The target is a DUF4625 domain-containing protein from Bacteroidota.

Target sequence: MKKLLLFIFVLGAVNMACTDRDDDPTAVNIRIKNSSTIQFDEVVVGDEEHLYEDLAQDSFSEYKEYEMAYRYAYIRITSGEESFVLQPIDFVGEEELPFGLYTYDLNLTEEGEVTLEFVID

Starting nanobody, numbered sequentially along the chain: QVQLQESGGGLVQAGGSLRLSCAASGGTSNLLVMAWFRQAPGKAREFAAGILIRDGGTDYEDSVKGRFTISRDNAKNTMYLQMNSLKPEDTAVYYCAATIFGLSVRISRDESYQYWGKGTQVTVSS

Predicted complex (target, then binder):
Amino acid sequence: MKKLLLFIFVLGAVNMACTDRDDDPTAVNIRIKNSSTIQFDEVVVGDEEHLYEDLAQDSFSEYKEYEMAYRYAYIRITSGEESFVLQPIDFVGEEELPFGLYTYDLNLTEEGEVTLEFVID
Amino acid sequence: QVQLQESGGGLVQAGGSLRLSCAASGGTSNLLVMAWFRQAPGKAREFAAGILIRDGGTDYEDSVKGRFTISRDNAKNTMYLQMNSLKPEDTAVYYCAATIFGLSVRISRDESYQYWGKGTQVTVSS
Repeated sequence: MKKLLLFIFVLGAVNMACTDRDDDPTAVNIRIKNSSTIQFDEVVVGDEEHLYEDLAQDSFSEYKEYEMAYRYAYIRITSGEESFVLQPIDFVGEEELPFGLYTYDLNLTEEGEVTLEFVID
Repeated sequence: QVQLQESGGGLVQAGGSLRLSCAASGGTSNLLVMAWFRQAPGKAREFAAGILIRDGGTDYEDSVKGRFTISRDNAKNTMYLQMNSLKPEDTAVYYCAATIFGLSVRISRDESYQYWGKGTQVTVSS
């Protein structure tokens, strides 16, 4: 008479309990992807406190922790004898990123302009 | 509008030194990069050295590395080029250049720069 109802409750509780709380990030974590056709010897994000090194074409850096970050940032790329800079005009209207894992996906146009695609991981 | 004025050019013998200055005025609070370009007679204008305003990072063309030093006095909005061990091939008109926020900049490219000085002549005799 009521074996089916007991089985449904057990499955529902297991699914709800296991997935949401154990994986919550405790910081803003940002890595770089080099989507360009050249080696990035250095990538500075904001200031030298967030320096990424030795990023081959199509590679990712490790994550670094940020106290505060936005979907856009000051970017300086050094590759051999060349340097490329992006400074967005207006951070004032941007909201701080919540805790999580993010990628700044960097590329260069044919003219050598830096592009940044913001990715939620 | 940013306005740039160079000074410090002149005639010098090979092996000598000069210090160029570039005074910036106008809307200077949004400066991103300042640079020196040079143009020898009959040649295209070429990058010599650049400085990033935010972090003080510098970049040099290969033929001037170790001989030229770019610097900036933020209080005076003035960029300098210390030029040592000068060679006859350094003879050129030297131009100060600048660009502002909101652009993506390839530092060695003259197309990246919105504002230009009128130039100062440097002549290195053998």

All structures and outcomes here come from computation, and no affinity has been measured.

## Candidate 1

With D55E and F101S, predicted binding is reduced. In the parent, CDR2 Asp55 forms a salt bridge with target Arg76 and a hydrogen bond with Tyr74, while CDR3 Phe101 rests against target Gln87. The mutant cannot be placed reliably, so neither the longer acid nor the lost ring can be singled out.

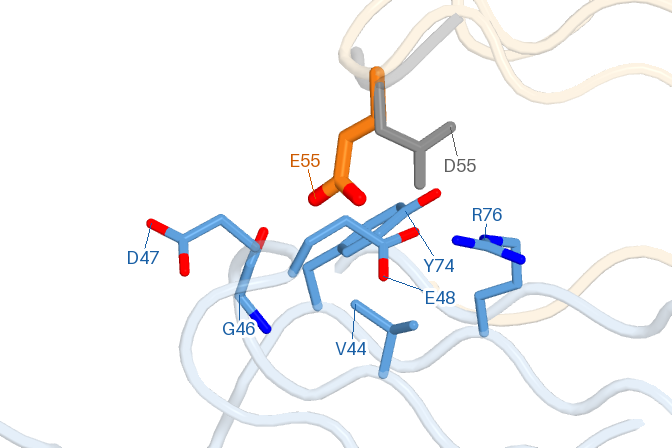
D55E overlaid on the parent's pose near target Tyr74 and Arg76, with the old side chain gray, the new one orange and target residues blue. These views use one predicted model apiece and draw its polar contacts as dashes; the text follows the consensus of the predictions, so the two can differ.

## Candidate 2

I107Q is expected to hurt. CDR3 Ile107 pairs its backbone with target Ser83 and lays its side chain over Ser83 and Val85. The mutant's pose is uncertain, but polar glutamine probably suits this partly nonpolar strand surface less well.

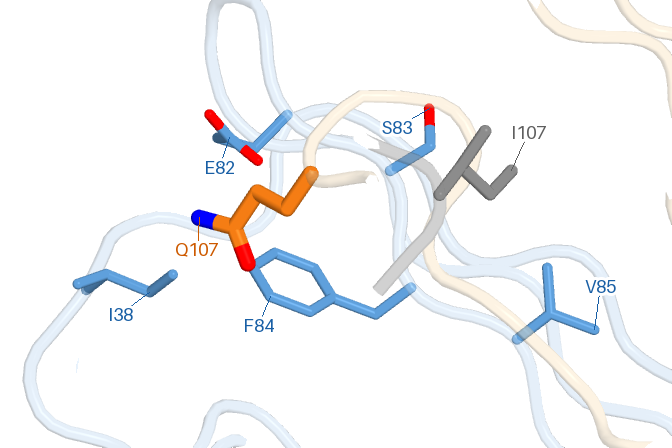
I107Q overlaid on the parent's pose beside target Ser83 and Val85.

## Candidate 3

D59N raises predicted affinity sharply and is carried forward. In CDR2, the amide keeps aspartate's hydrogen bond to target Ser83 and, being a donor, adds one to the Glu81 backbone. Binder Ile107 and Ser108 also gain backbone hydrogen bonds to target Glu82. These added bonds may explain the gain in this setting.

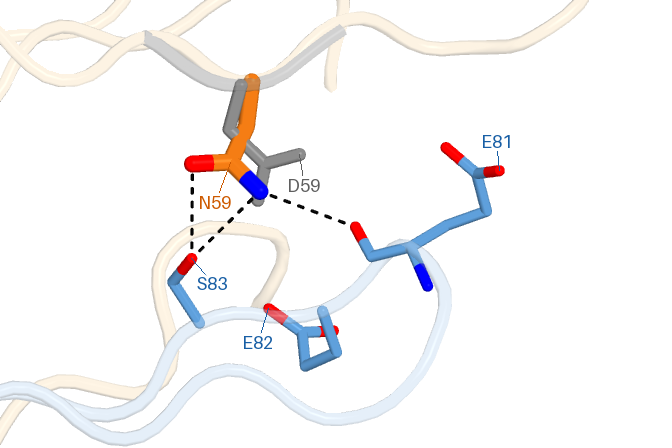
D59N beside target Glu81, Glu82 and Ser83.

## Candidate 4

R106N is expected to give a much weaker binder. CDR3 Arg106 lies along target Glu82 and Phe84 and forms a salt bridge with the former. No dependable pose emerges for asparagine, which may be too short and polar to cover this patch.

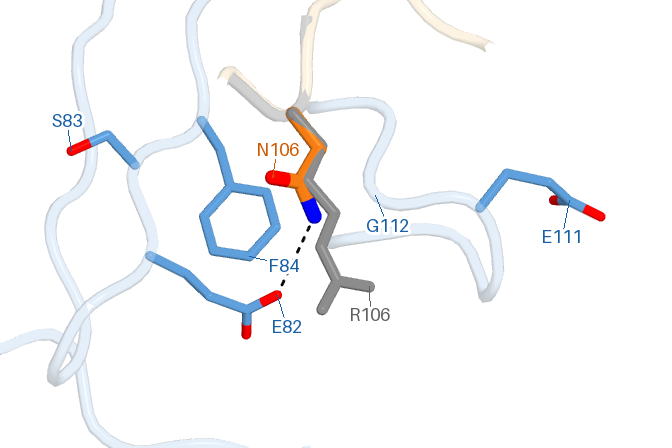
R106N near target Glu82 and Phe84.

## Candidate 5

Predicted binding is improved by G57F, which gives the new parent. CDR2 Gly57 only grazes target Arg76, whereas the ring covers Arg76, Thr78 and Ser83. The added surface apparently outweighs losing the recent backbone bonds to target Glu82 and the bond from binder Ser104 to target Val85.

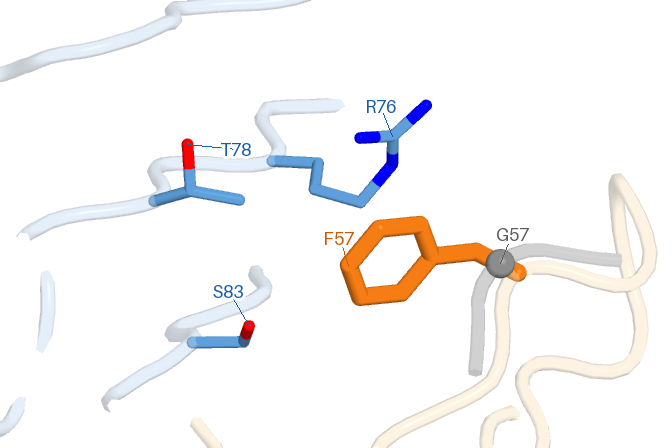
G57F against target Arg76, Thr78 and Ser83.

## Candidate 6

Together, L32Y, F101W and R106K are expected to help, and all are kept. CDR1 Tyr32 retains leucine's contacts with target Val85 and Gln87, and Trp101 stays against Gln87. Lys106 still lies along target Glu82 and Phe84 without the salt bridge, suggesting that the bridge is dispensable. Binder Ser104 regains its bond to Val85, while binder Arg109 loses one to target Glu111. No single mutation can be credited.

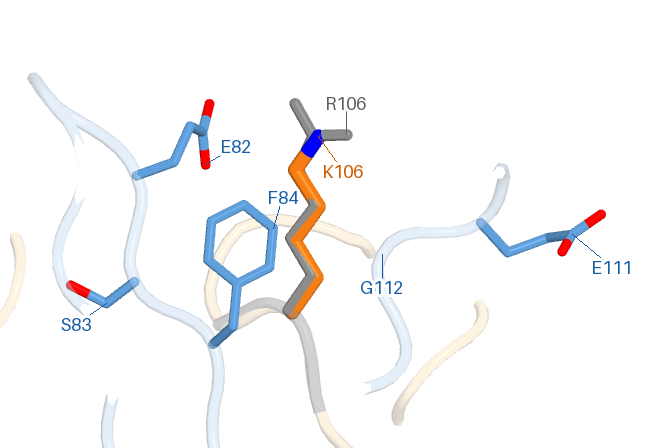
R106K alongside target Glu82 and Phe84.

## Candidate 7

Predicted affinity falls steeply with R54K, F57Q and S104I. In the parent, CDR2 Arg54 hydrogen-bonds to target Gln87 and the Gly46 backbone, and CDR3 Ser104 to the target's Val85 and Val114 backbones. The mutations remove a guanidinium, a hydroxyl and the ring covering target Arg76. Without a trustworthy pose, their effects cannot be separated.

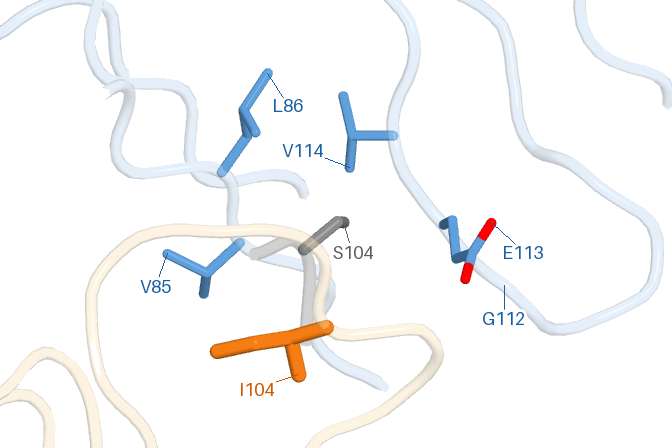
S104I overlaid on the parent's pose near target Val85, Glu113 and Val114.

## Candidate 8

L103N leaves predicted binding essentially unchanged and is not adopted. Either residue at this CDR3 position only brushes target Val85, Leu86 and Gln87, which probably explains why polarity matters little.

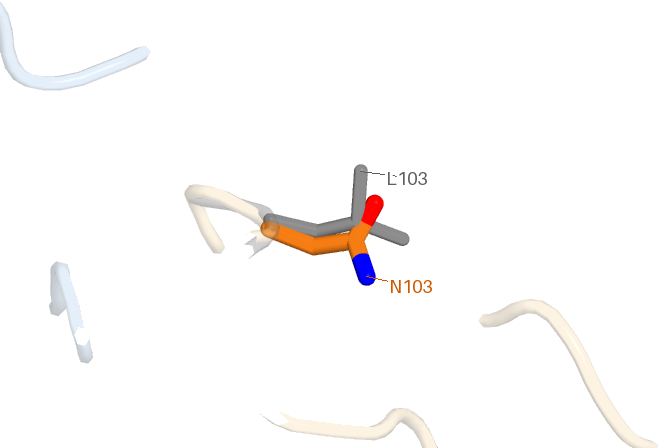
L103N, with no target residue near enough to be drawn.

## Candidate 9

The pair F57I and N59W is inferior by the score. Ile57 scarcely reaches target Arg76, which phenylalanine covered. Trp59 trades the bond to the target Glu81 backbone for one to Ser83 and leans on Ser83 and Val85. Binder Leu52 meanwhile loses contact with target Arg76 and Val85, so CDR2 may be less well seated overall.

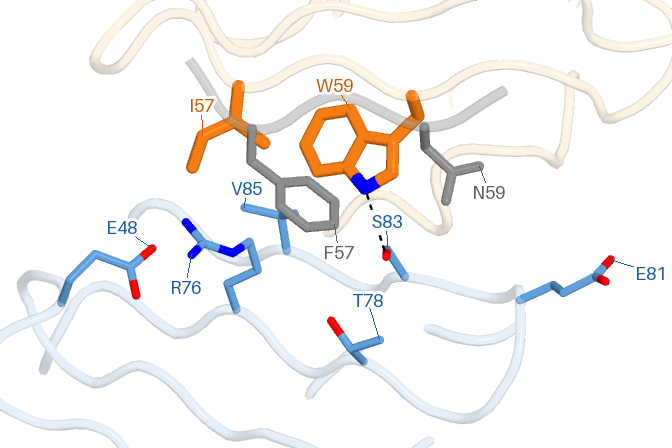
F57I and N59W near target Arg76, Ser83 and Val85.

## Candidate 10

L52V with V105A is expected to be a stronger binder and becomes the parent. CDR2 Val52 touches target Tyr74 in place of Arg76 and Val85, and CDR3 Ala105 preserves the backbone pairing with Val85. Binder Asp55, Trp101 and Ser104 gain contacts with target Tyr74, Asp90 and Leu86, respectively. The smaller side chains may jointly let the loops settle closer.

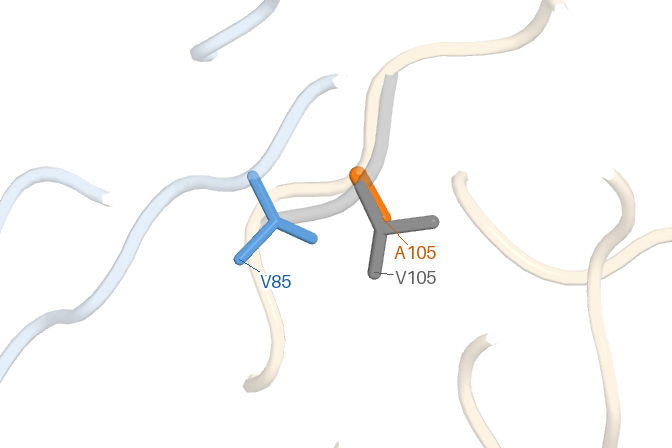
V105A beside target Val85.

## Candidate 11

Y32F and K106P together lower predicted affinity. Phe32 keeps tyrosine's packing and adds target Tyr74, but lacks the hydroxyl that by now bonds to the Val85 backbone. Pro106 touches target Glu82, Phe84 and Gly112 as lysine does, while binder Arg109 leaves target Glu111. The missing hydroxyl or proline's backbone constraint could be responsible.

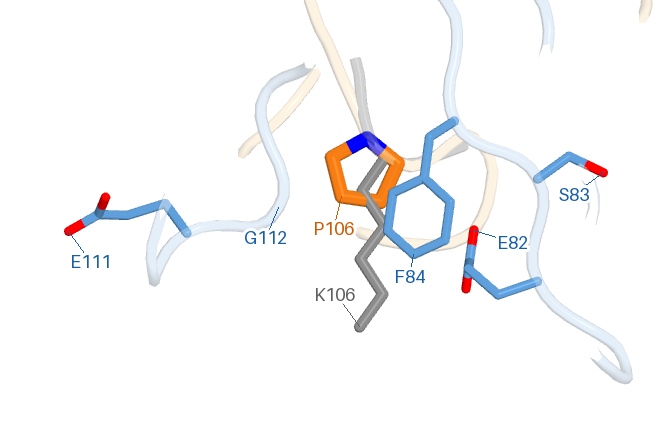
K106P near target Glu82, Phe84 and Gly112.

## Candidate 12

A105R greatly reduces predicted binding. The backbone of binder Ala105 pairs with target Val85, and a long, charged side chain may be hard to accommodate there. The mutant's pose is too uncertain to confirm this.

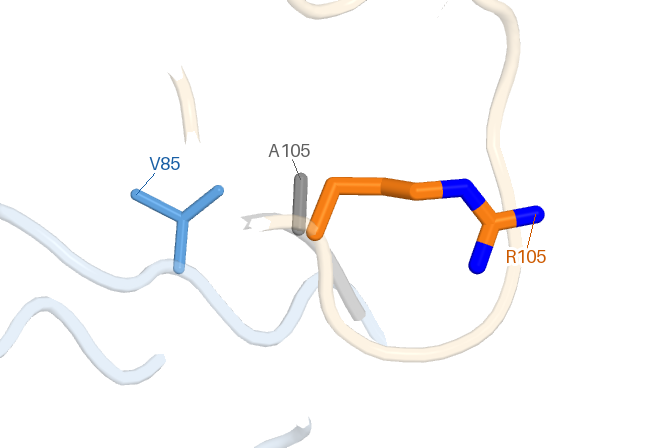
A105R next to target Val85.

## Candidate 13

S104K is expected to hurt considerably. Lysine keeps serine's contacts with target Leu86 and Glu113 and has a backbone bond to Val114, but loses the bond to Val85 and forms no salt bridge with Glu113. Binder Tyr32 and Arg54 also lose their bonds to target Val85 and Gln87, suggesting that the extra bulk disturbs neighboring loops.

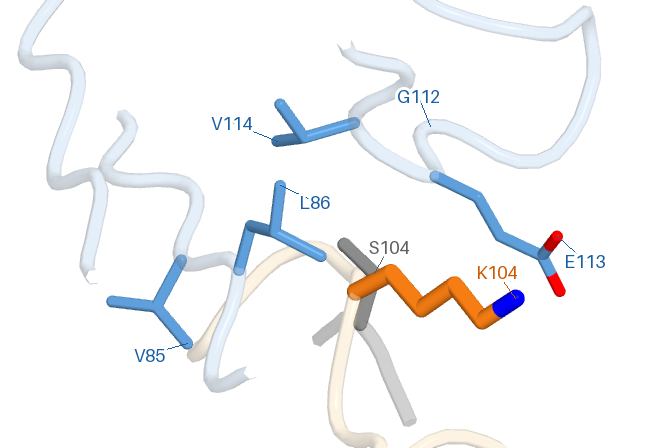
S104K among target Val85, Leu86, Glu113 and Val114.

## Candidate 14

The reversion N59D makes no appreciable difference to predicted affinity, and Asn59 stays. In this parent, asparagine only skims target Glu81 and Ser83, while aspartate bonds to Ser83. The bonds that accompanied D59N in candidate 3 are already gone, so its benefit seems to depend on context.

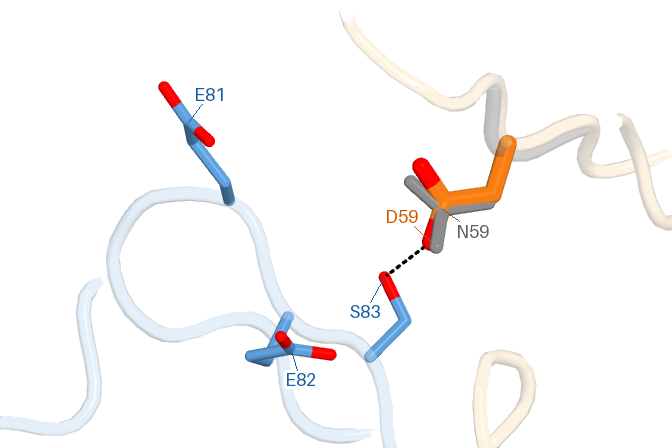
N59D beside target Glu81 and Ser83.

## Candidate 15

Combining S104D and S108R is far inferior by the score. Aspartate would put negative charge near target Glu113 and cannot donate serine's hydrogen bonds. In CDR3, arginine replaces a serine bonded to target Glu82. The complex is not modelled reliably, leaving each mutation's share unknown.

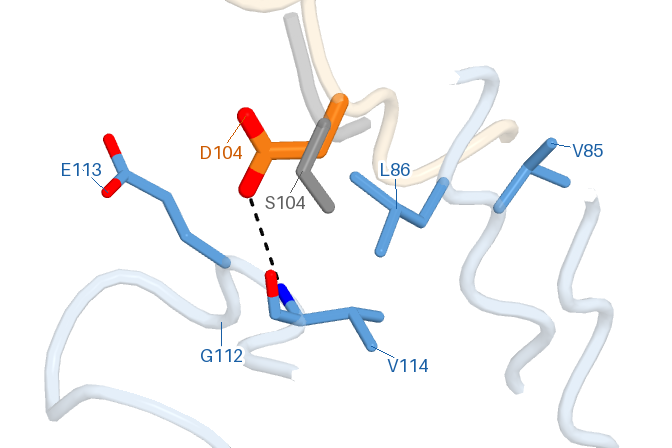
S104D near target Val85, Glu113 and Val114.

## Candidate 16

With A105G, predicted affinity drops markedly, although backbone pairing with target Val85 persists. Binder Tyr32 loses its bond to Val85, and binder Lys106 leaves target Gly112 while gaining a salt bridge with Glu82. These shifts hardly explain so large a drop, though glycine's flexibility may loosen the paired strand.

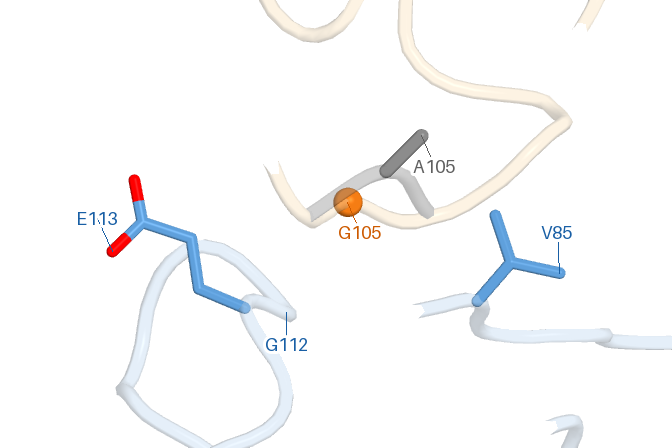
A105G near target Val85, Gly112 and Glu113.

## Candidate 17

S104V is expected to bind much more weakly. Valine touches target Glu113 and Val114, but the hydrogen bonds to the Val85 and Val114 backbones disappear. As with the other replacements here, the likely cost is losing a small hydroxyl that fits between these target segments.

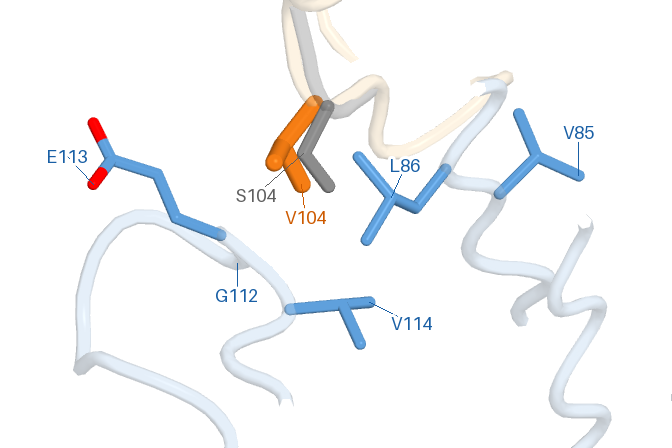
S104V between target Val85, Glu113 and Val114.

## Candidate 18

Predicted binding is greatly reduced by R54Y with I107Y. Tyr54 is unlikely to reproduce arginine's bonds to both target Gly46 and Gln87, and Tyr107 may be too bulky over target Ser83 and Val85. No credible pose is available to distinguish these possibilities.

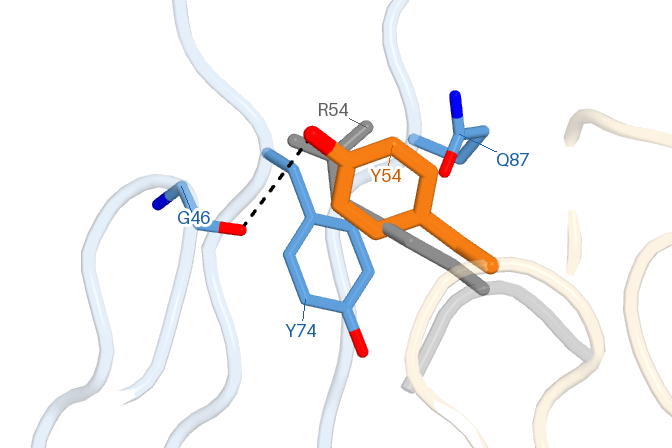
R54Y near target Gly46, Tyr74 and Gln87.

## Final design

Candidate 10 is the best overall, carrying L32Y, L52V, G57F, D59N, F101W, V105A and R106K. Its interface is modelled with confidence, and its predicted binding is far better than that of the starting nanobody.

Final sequence: QVQLQESGGGLVQAGGSLRLSCAASGGTSNLYVMAWFRQAPGKAREFAAGIVIRDGFTNYEDSVKGRFTISRDNAKNTMYLQMNSLKPEDTAVYYCAATIWGLSAKISRDESYQYWGKGTQVTVSS

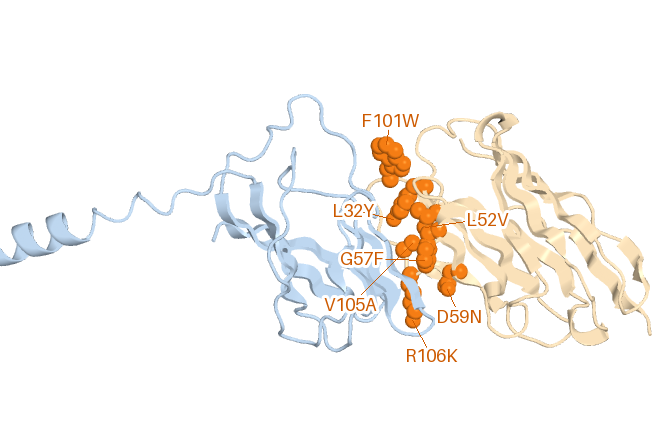
The final complex, with the target pale blue, the binder pale orange and side chains that differ from the start as orange spheres.

The predictions favor a CDR3 that runs along the target strand, with binder Gly102, Ala105 and Ile107 pairing through their backbones with target Gln87, Val85 and Ser83. Along this stretch they prefer serine at 104, a small nonpolar residue at 105, a long basic side chain at 106 and isoleucine at 107. Position 103 tolerates a polar replacement.

Around this core, the favored designs place aromatics at binder positions 32 and 101 against target Gln87, and at 57 over target Arg76. They retain binder Arg54, bonded to target Gly46 and Gln87, and binder Asp55, paired with target Arg76, although neither was mutated alone. Binder position 59 ultimately accepts asparagine or aspartate. The changes to avoid, by these predictions, are larger or charged residues at 104, glycine or arginine at 105, asparagine at 106 and glutamine at 107.